# Mutations in a minibinder against a Flavobacteriaceae acyltransferase

## The starting design

The starting design was a 63-residue, three-helix minibinder, modelled against a helical surface of an acyltransferase from Flavobacteriaceae.

Target sequence: MKSRRNQFYIFKGLIVFISKLYAILPNFILQFLWDLSRPYSQLPFILLRYVILKSRISSCGDNIRIGTNVTIKGWKHLEIGSDVSIHDNCYIDAGGFISLGNNVSIAHNSTLLSGTHTYEDKNVPIKYNKITIKDGLKVCDDVWIGCGVRVLSDLIISKRVIVAAGAVVNKSLDGNSIYAGVPAEKIKEI

Starting binder sequence: MKLSPKTEKKILKIFIKITLVLGDKVLDYFSSGGDDDDDDDDERIERIRNDPEFWVKVIKALL

Modelled complex:
Amino acid sequence: MKSRRNQFYIFKGLIVFISKLYAILPNFILQFLWDLSRPYSQLPFILLRYVILKSRISSCGDNIRIGTNVTIKGWKHLEIGSDVSIHDNCYIDAGGFISLGNNVSIAHNSTLLSGTHTYEDKNVPIKYNKITIKDGLKVCDDVWIGCGVRVLSDLIISKRVIVAAGAVVNKSLDGNSIYAGVPAEKIKEI
Amino acid sequence: MKLSPKTEKKILKIFIKITLVLGDKVLDYFSSGGDDDDDDDDERIERIRNDPEFWVKVIKALL
Repeated sequence: MKSRRNQFYIFKGLIVFISKLYAILPNFILQFLWDLSRPYSQLPFILLRYVILKSRISSCGDNIRIGTNVTIKGWKHLEIGSDVSIHDNCYIDAGGFISLGNNVSIAHNSTLLSGTHTYEDKNVPIKYNKITIKDGLKVCDDVWIGCGVRVLSDLIISKRVIVAAGAVVNKSLDGNSIYAGVPAEKIKEI
Repeated sequence: MKLSPKTEKKILKIFIKITLVLGDKVLDYFSSGGDDDDDDDDERIERIRNDPEFWVKVIKALL
């Protein structure tokens, strides 16, 4: 008769093993499997998305939940800590490196960016100007990002921050605070 | 946009089959290769990934 702690270690060991098996697959196959799982909110598909995530990203903690229709780009430049939720319809472009800490929740329909187009070459339409990647994006521990938030590149969201729904984060945010608006500004210390 | 419950079950069966086939062929690969106690898992994964005969066996088993 096994204890609940022994069952937890067996289950975690199985997930780690399966993620290592999946890491053998070429990335275009992993992307195909990810896309098959996208529309489903049931537990087996949540587990499959976690297995694929753990097999593809550079550092992946425990207890991560990825909702439906989440888009990830730059998988090898993405780091995620433990106890992280990324809810439905989020868009994460880690081409310029994105780091998410522990205890991070990102509500539905939010966007995290790590690069941007320049507009300095006036002889080239903006869409064809080069993409700049500078400092990437870092989200520290204990951050809650509301729904419909746009987090731009080259900034740090410090520990213990709430970003209210609909905000546009265009600069680094000091910790222990709530931010809101377009652009996001501190509205309360917590 | 959700697909039918029958399609959901078929997709789950694809994942299960891929998992079982990979597990079986990985175990076969290391059983035939002898004792590699010094290698960590990442080194083992890289060797398998670069071995064309492993992939022939996996693809044949999936078809």

The binder's first helix made most of the contacts. Its Glu8, Ile11 and Leu12 gathered around target Phe45, near a target loop carrying Tyr40 and Gln42. Further along, binder Phe15 and Thr19 met target Tyr22, and binder Leu22 and Val26 lay against target Leu21. The second and third helices converged on target Ile24, and binder Asp41 formed a salt bridge with target Lys20.

However plausible, the structures and binding outcomes described here are computational predictions, not measurements. Each round mutated the best binder so far, called the parent sequence, and was compared with it.

## Round 1: Glu8 to Lys, Thr19 to His, Lys25 to Leu and Gly33 to Asp

Binder Glu8 had rested against target Tyr40 and Phe45 and hydrogen-bonded to target Gln42. Thr19 had touched target Ile18 and Tyr22, hydrogen-bonding to the latter, while Lys25 and Gly33 had no lasting contacts.

The combination was strongly disfavored by the calculation and was discarded. No reliable binding geometry emerged. The charge reversal at position 8 or the bulky ring at 19 may have disturbed the interface, but their effects could not be separated.

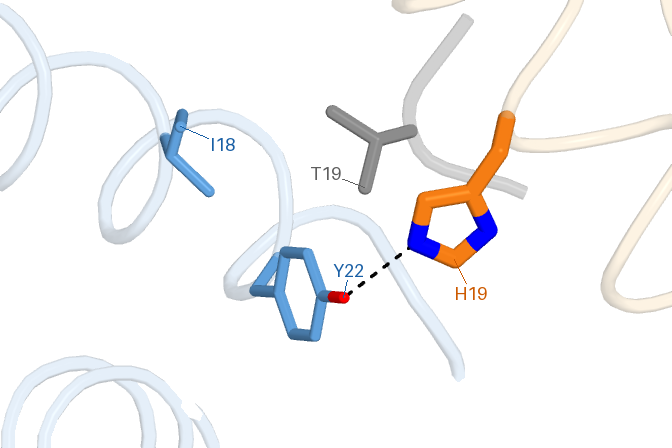
Binder Thr19 to His near target Ile18 and Tyr22, with the old side chain in gray, the new one in orange and target residues in blue. These views use one predicted model apiece and draw its polar contacts as dashes; the discussion ignores those that don't recur across predictions.

## Round 2: Ile11 to Val

Binder Ile11 had nestled among target Leu36, Tyr40 and Phe45. Shortening it to valine left predicted binding essentially unchanged, and isoleucine stayed. Valine reached the same residues, suggesting that a nonpolar side chain branched at its beta carbon could serve here with one carbon fewer.

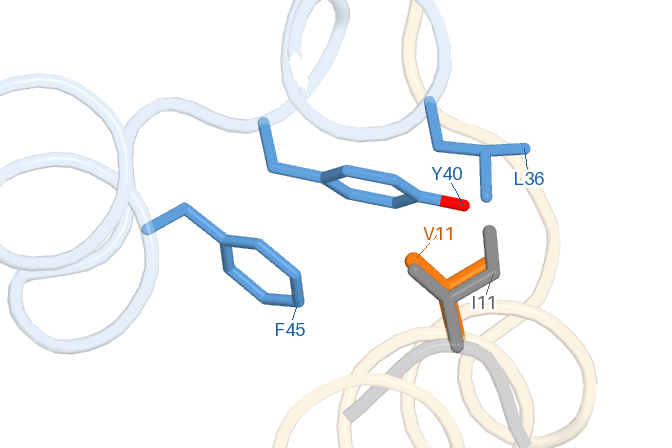
Binder Ile11 to Val, with target Leu36, Tyr40 and Phe45.

## Round 3: Leu3 to Tyr

Leu3, in the binder's N-terminal loop, had leaned on target Tyr40. Tyrosine was predicted to improve binding, and this variant became the parent sequence.

The new ring touched target Pro39 as well as Tyr40, although binder Glu8 lost its hydrogen bond to target Gln42. Aromatic rings stack well against proline, so broader coverage of the target loop may have accounted for the gain.

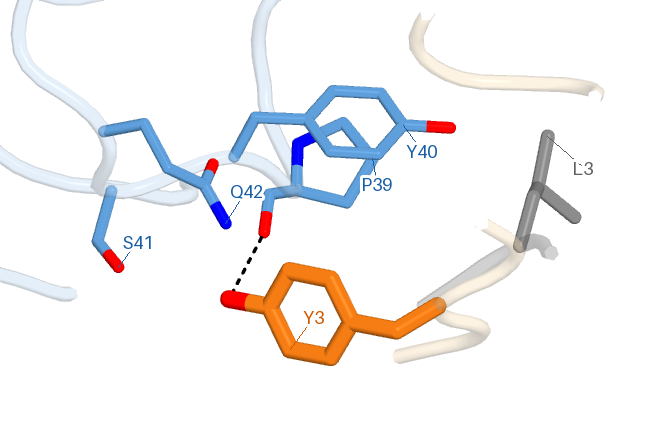
Binder Leu3 to Tyr, with target Pro39, Tyr40, Ser41 and Gln42.

## Round 4: Phe15 to Tyr

Binder Phe15 had sat among target Tyr22, Leu33 and Leu48, its backbone hydrogen-bonded to that tyrosine. The calculation favored adding a hydroxyl to the ring, and Tyr15 joined Tyr3 in the parent sequence.

Tyr15 kept the backbone bond, lay against target Leu33, Leu36 and Leu48, and formed new hydrogen bonds to the backbone of target Leu33 and Ser37. A polar group among leucines is costly unless it finds a partner, and the target's main chain apparently supplied one. Elsewhere, binder Glu8 regained its bond to target Gln42, and binder Tyr3 lost contact with target Pro39.

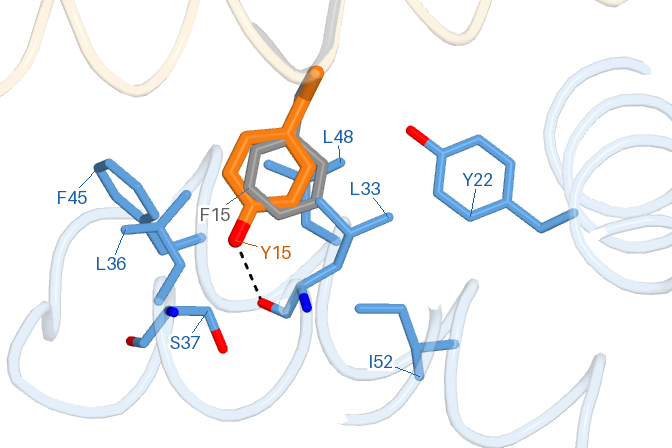
Binder Phe15 to Tyr, with target residues including Tyr22, Leu33, Leu36, Ser37 and Leu48.

## Round 5: Asp41 to Asn

Asp41, on the binder's second helix, had paired with target Lys20. Its neutral counterpart was neither favored nor disfavored by the calculation, and aspartate was retained.

Asn41 made no persistent target contact, and binder Ile45, Ile48 and Phe54 lost contacts around target Ala23 and Ile24. The salt bridge probably contributed little, as is common when water competes for both charges.

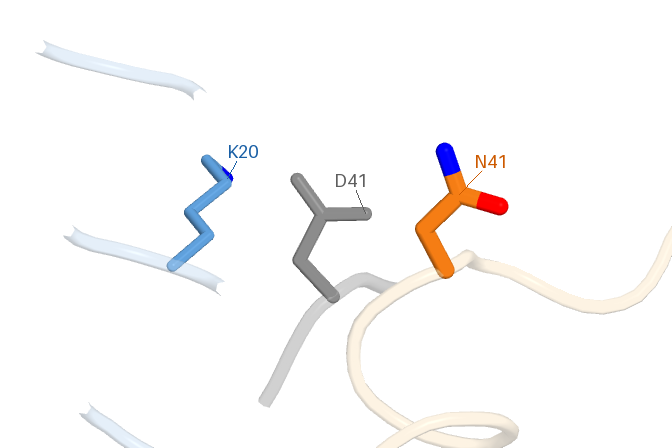
Binder Asp41 to Asn, with target Lys20.

## Round 6: Val26 to Trp

Val26, late in the binder's first helix, had touched target Leu21. Tryptophan was predicted to impair binding severely and was not adopted. The model could not place this variant with confidence. The large indole may have been hard to accommodate among the binder residues then surrounding it.

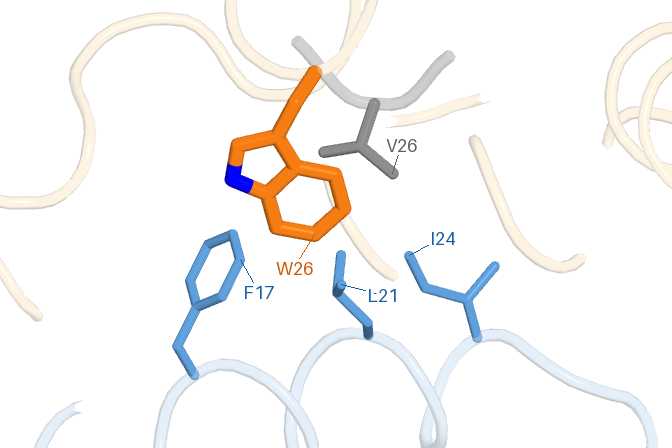
Binder Val26 to Trp, overlaid on the earlier design's pose, with target Phe17, Leu21 and Ile24.

## Round 7: Gly23 to Phe

Binder Gly23 had only grazed target Leu21. The calculation disfavored phenylalanine, so glycine remained.

The ring reached target Phe17 and Leu21, but near the helix's other end, binder Glu8 lost its contact with target Tyr40 and its hydrogen bond to target Gln42. The added bulk may have shifted the helix, costing more than the new nonpolar contact supplied.

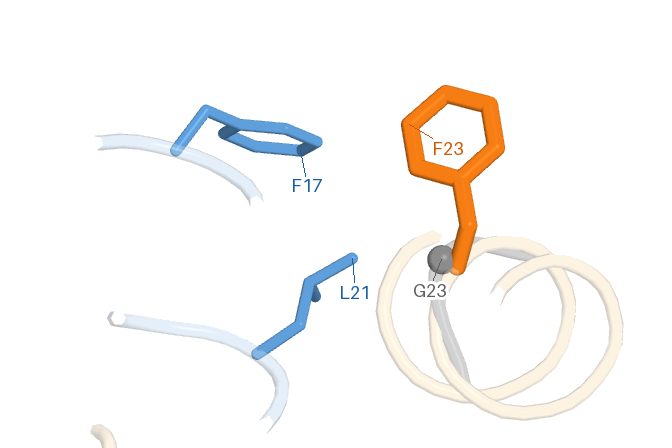
Binder Gly23 to Phe, with target Phe17 and Leu21.

## Round 8: Thr7 to Leu

Binder Thr7 had made marginal contact with target Tyr40. With leucine, predicted binding was about the same, and the parent sequence stood. Leu7 came no closer to real contact, suggesting that the position lay too far out for hydrophobicity to help. The bond between binder Glu8 and target Gln42 disappeared without evident cost.

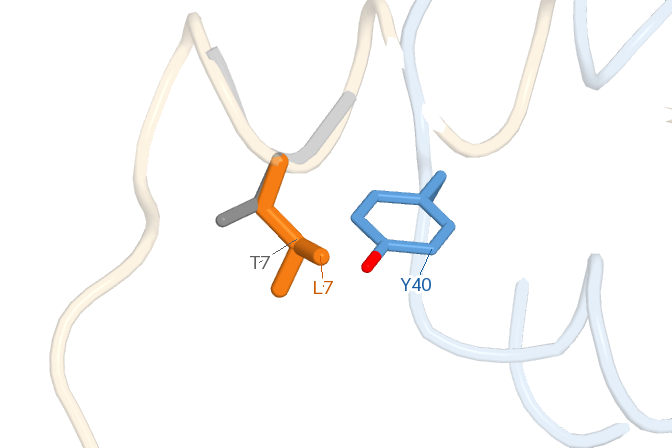
Binder Thr7 to Leu, with target Tyr40.

## Round 9: Ile11 to Leu

This round returned to binder Ile11, between target Leu36, Tyr40 and Phe45. Its isomer leucine was heavily disfavored by the calculation and was dropped.

Leu11 touched the same residues, but its neighbors rearranged. Binder Leu12 left target Phe45, and binder Glu8 lost its bond to target Gln42. Binder Tyr15 gained contact with target Pro44 while losing its hydrogen bond to the backbone of target Leu33. Since valine had been tolerated, shape was the likely cause: leucine branches one carbon further out and may have pushed the helix out of position.

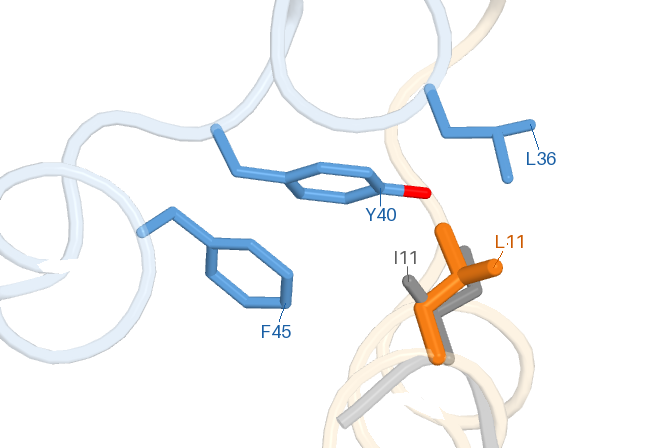
Binder Ile11 to Leu, with target Leu36, Tyr40 and Phe45.

## Round 10: Leu12 to Glu, Tyr15 to Gln, Gly23 to Ala and Arg49 to Phe

Binder Leu12 had lain against target Pro44 and Phe45, and Tyr15 had occupied the site lined by target Leu33, Leu36 and Leu48. Gly23 had brushed target Leu21, as Arg49 had target Ala23 and Ile24.

Together, the mutations were predicted to impair binding greatly, and none was kept. No dependable complex was obtained. Placing a charge at position 12 and removing the ring at 15 plausibly undermined the nonpolar interface, though this round isolated neither.

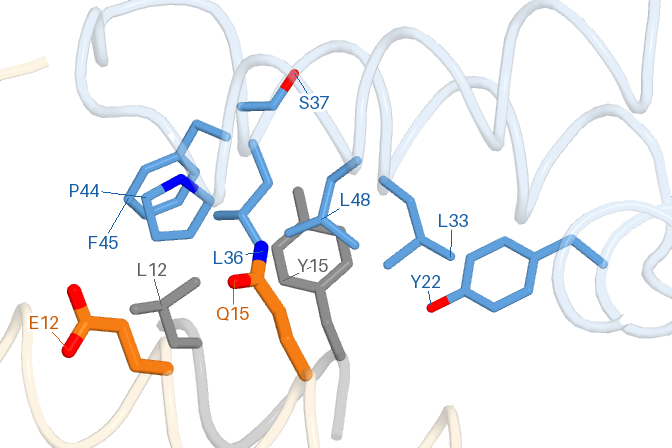
Binder Tyr15 to Gln and Leu12 to Glu, overlaid on the earlier design's pose, with target residues including Tyr22, Leu33, Pro44, Phe45 and Leu48.

## Round 11: Thr19 to Ser

Binder Thr19 had touched target Ile18 and hydrogen-bonded to target Tyr22. Serine was disfavored by the calculation, leaving threonine in place.

Ser19 preserved the hydrogen bond but no longer reached target Ile18, and binder Phe54 lost contact with target Ile24. Threonine's methyl group therefore seemed to provide packing that a hydroxyl alone could not.

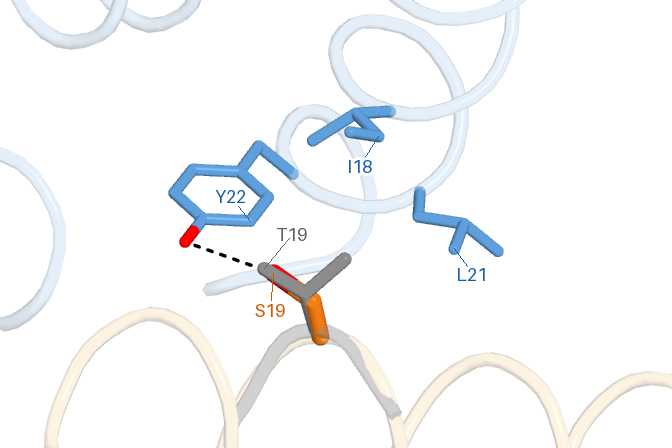
Binder Thr19 to Ser, with target Ile18, Leu21 and Tyr22.

## Round 12: Tyr15 to Arg

Binder Tyr15 had combined contacts to target leucines with hydrogen bonds to the backbone of target Leu33 and Ser37. Arginine was predicted to impair binding sharply and was set aside. The binder found no convincing placement. Although arginine can donate hydrogen bonds, it would probably have buried a charge among leucines while giving up the ring's close fit.

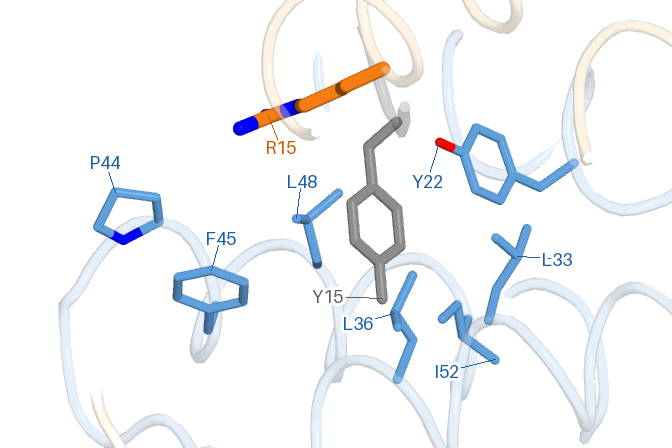
Binder Tyr15 to Arg, overlaid on the earlier design's pose, with target residues including Tyr22, Leu33, Leu36 and Leu48.

## Round 13: Thr7 to Ile

Binder Thr7, at the fringe of target Tyr40, was mutated again. The calculation was indifferent to isoleucine, and threonine stayed. Like leucine, Ile7 only skimmed the target ring, supporting the view that this position was peripheral.

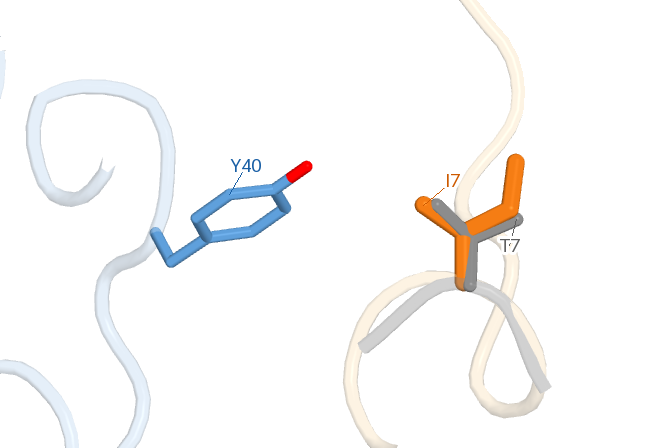
Binder Thr7 to Ile, with target Tyr40.

## Round 14: Thr19 to Trp, Gly23 to Val, Ile45 to Arg and Arg49 to Phe

Binder Thr19 had engaged target Ile18 and Tyr22, and Gly23 had lain just within reach of target Leu21. On the second helix, Ile45 had contacted target Ala23 and Ile24, which Arg49 approached only lightly.

The calculation strongly disfavored the set, and the parent sequence was unchanged. The variant's position on the target was unresolved. Crowding at positions 19 and 23, or a charge beside target Ile24, could have been responsible, but no single cause could be assigned.

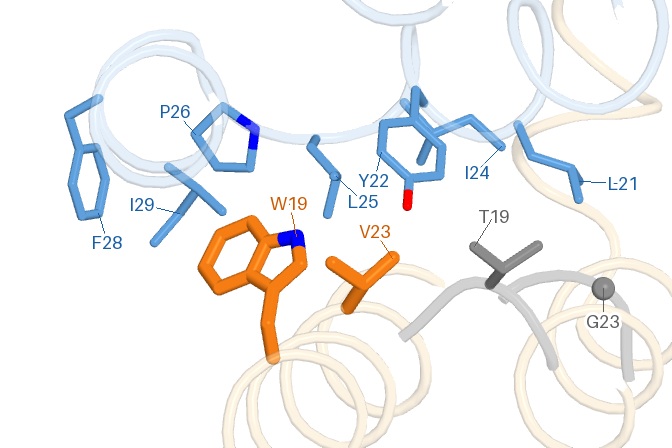
Binder Thr19 to Trp and Gly23 to Val, overlaid on the earlier design's pose, with target residues including Leu21, Tyr22, Ile24 and Leu25.

## Round 15: Leu22 to Phe

Binder Leu22 had rested on target Leu21 and Leu25. Phenylalanine was predicted to impair binding by a wide margin and was not carried forward.

Phe22 kept those contacts and added target Ile24. However, binder Tyr15 lost its backbone bond to target Tyr22, binder Ile18 left target Leu33, and binder Glu8 parted from target Gln42. The rigid ring probably acted as a wedge, loosening contacts along the helix.

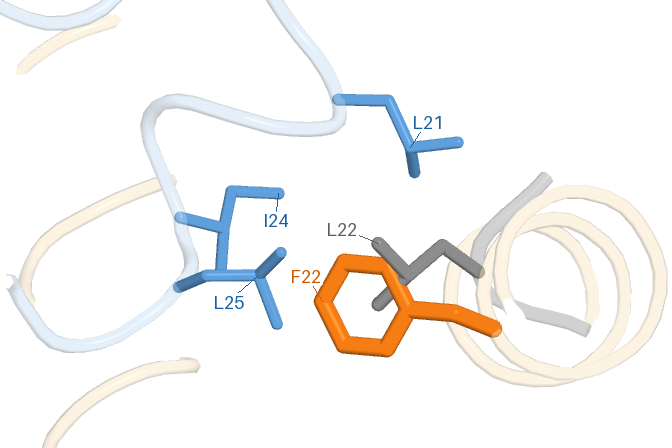
Binder Leu22 to Phe, with target Leu21, Ile24 and Leu25.

## Round 16: Tyr15 to Trp

Binder Tyr15 had bridged target Tyr22 and the backbone of target Leu33 and Ser37. The larger aromatic was strongly disfavored by the calculation, and tyrosine was retained.

Trp15 hydrogen-bonded to target Tyr22 and touched that residue along with target Pro44, Leu47 and Leu48. The bonds to the target backbone were gone, as was that between binder Glu8 and target Gln42. The site apparently suited a single six-membered ring, forcing the indole to settle differently.

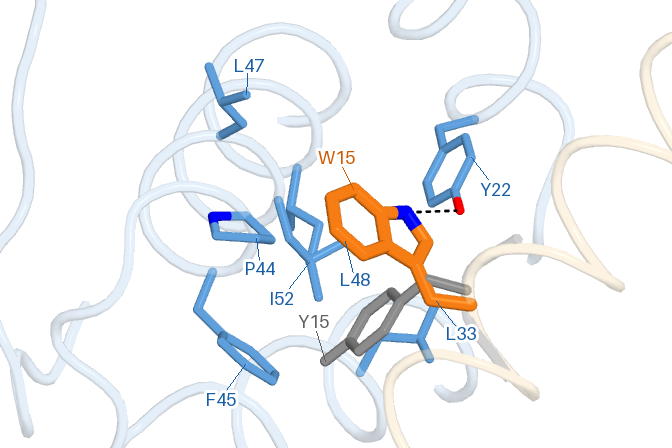
Binder Tyr15 to Trp, with target residues including Tyr22, Leu33, Pro44, Leu47 and Leu48.

## Round 17: Lys2 to Ser, Val26 to Trp, Phe30 to Leu and Gly33 to Asn

Binder Val26 had touched target Leu21, whereas the loop residues Lys2, Phe30 and Gly33 had no consistent target contacts. This combination was predicted to improve binding and became the parent sequence.

Trp26 spread across target Phe17, Leu21 and Ile24, and Ser2 met target Tyr40. Leu30 and Asn33 stayed clear of the target. Binder Ile18 moved from target Leu33 to Tyr22, and binder Leu22 gained target Tyr22 and Ile24. Binder Thr19 and Ile45 lost contact with target Ile18 and Ala23, respectively.

Because Trp26 alone had been strongly disfavored, its effect evidently depended on the accompanying mutations. The smaller residue at position 30 may have made room for the indole, but no variant tested this separately.

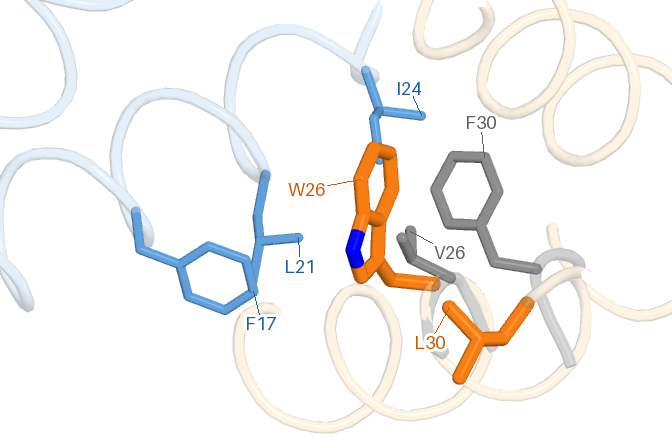
Binder Val26 to Trp and Phe30 to Leu, with target Phe17, Leu21 and Ile24.

## Round 18: Ile11 to Asp

In the updated parent sequence, Ile11 had lain against target Tyr40 and Phe45. Aspartate was predicted to impair binding drastically and was rejected. No trustworthy pose resulted, probably because a carboxylate was poorly suited to burial against these aromatic rings.

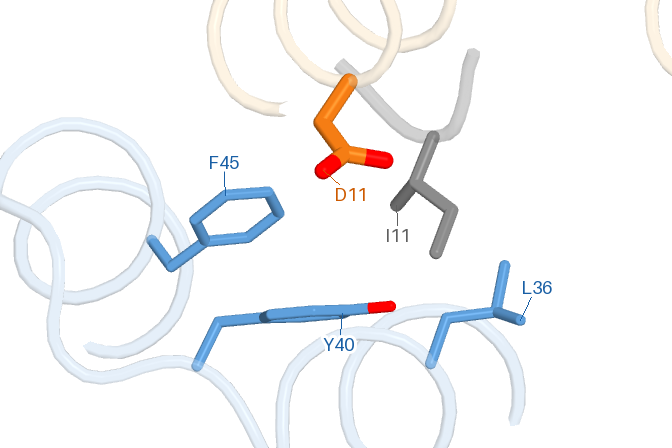
Binder Ile11 to Asp, with target Leu36, Tyr40 and Phe45.

## The final design

The best design came from round 17 and carried Ser2, Tyr3, Tyr15, Trp26, Leu30 and Asn33. It was strongly favored over the starting design by the calculation, and its interface was predicted with confidence.

Final binder sequence: MSYSPKTEKKILKIYIKITLVLGDKWLDYLSSNGDDDDDDDDERIERIRNDPEFWVKVIKALL

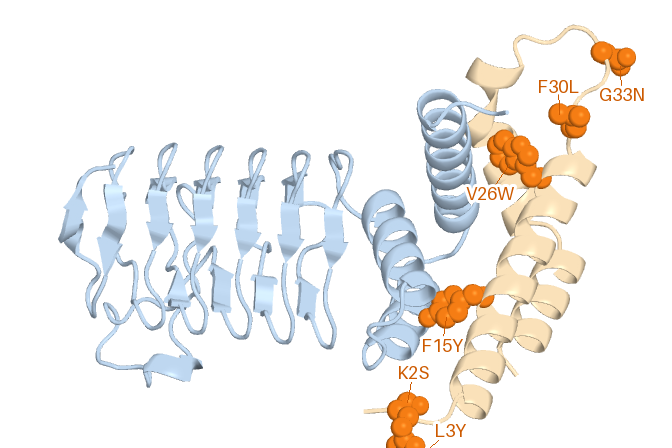
The final complex, with the target in pale blue, the binder in pale orange and side chains differing from the start as orange spheres.

## What the predictions favored against this target

The predictions favored a closely fitted, largely nonpolar face on the binder's first helix. Position 15 called for tyrosine, with its ring among target leucines and its hydroxyl able to reach the backbone of target Leu33 and Ser37. Position 11 suited isoleucine or valine against target Tyr40 and Phe45. Threonine was preferred to serine at 19 and leucine to phenylalanine at 22, both beside target Tyr22.

At the ends of this face, tyrosine was favored at position 3, although its contacts did not persist. Tryptophan at 26 covered target Phe17, Leu21 and Ile24, but was favored only alongside Ser2, Leu30 and Asn33. The other helices supplied mostly nonpolar contacts around target Ile24 and Leu25. Added hydrophobicity at position 7 and the salt bridge from position 41 made little predicted difference.

The predictions argued against burying a charge at position 11 or 15, and against leucine at 11, tryptophan at 15 and phenylalanine at 22 or 23. A larger side chain that reached more of the target was often disfavored when it disturbed the contacts along the rest of the first helix.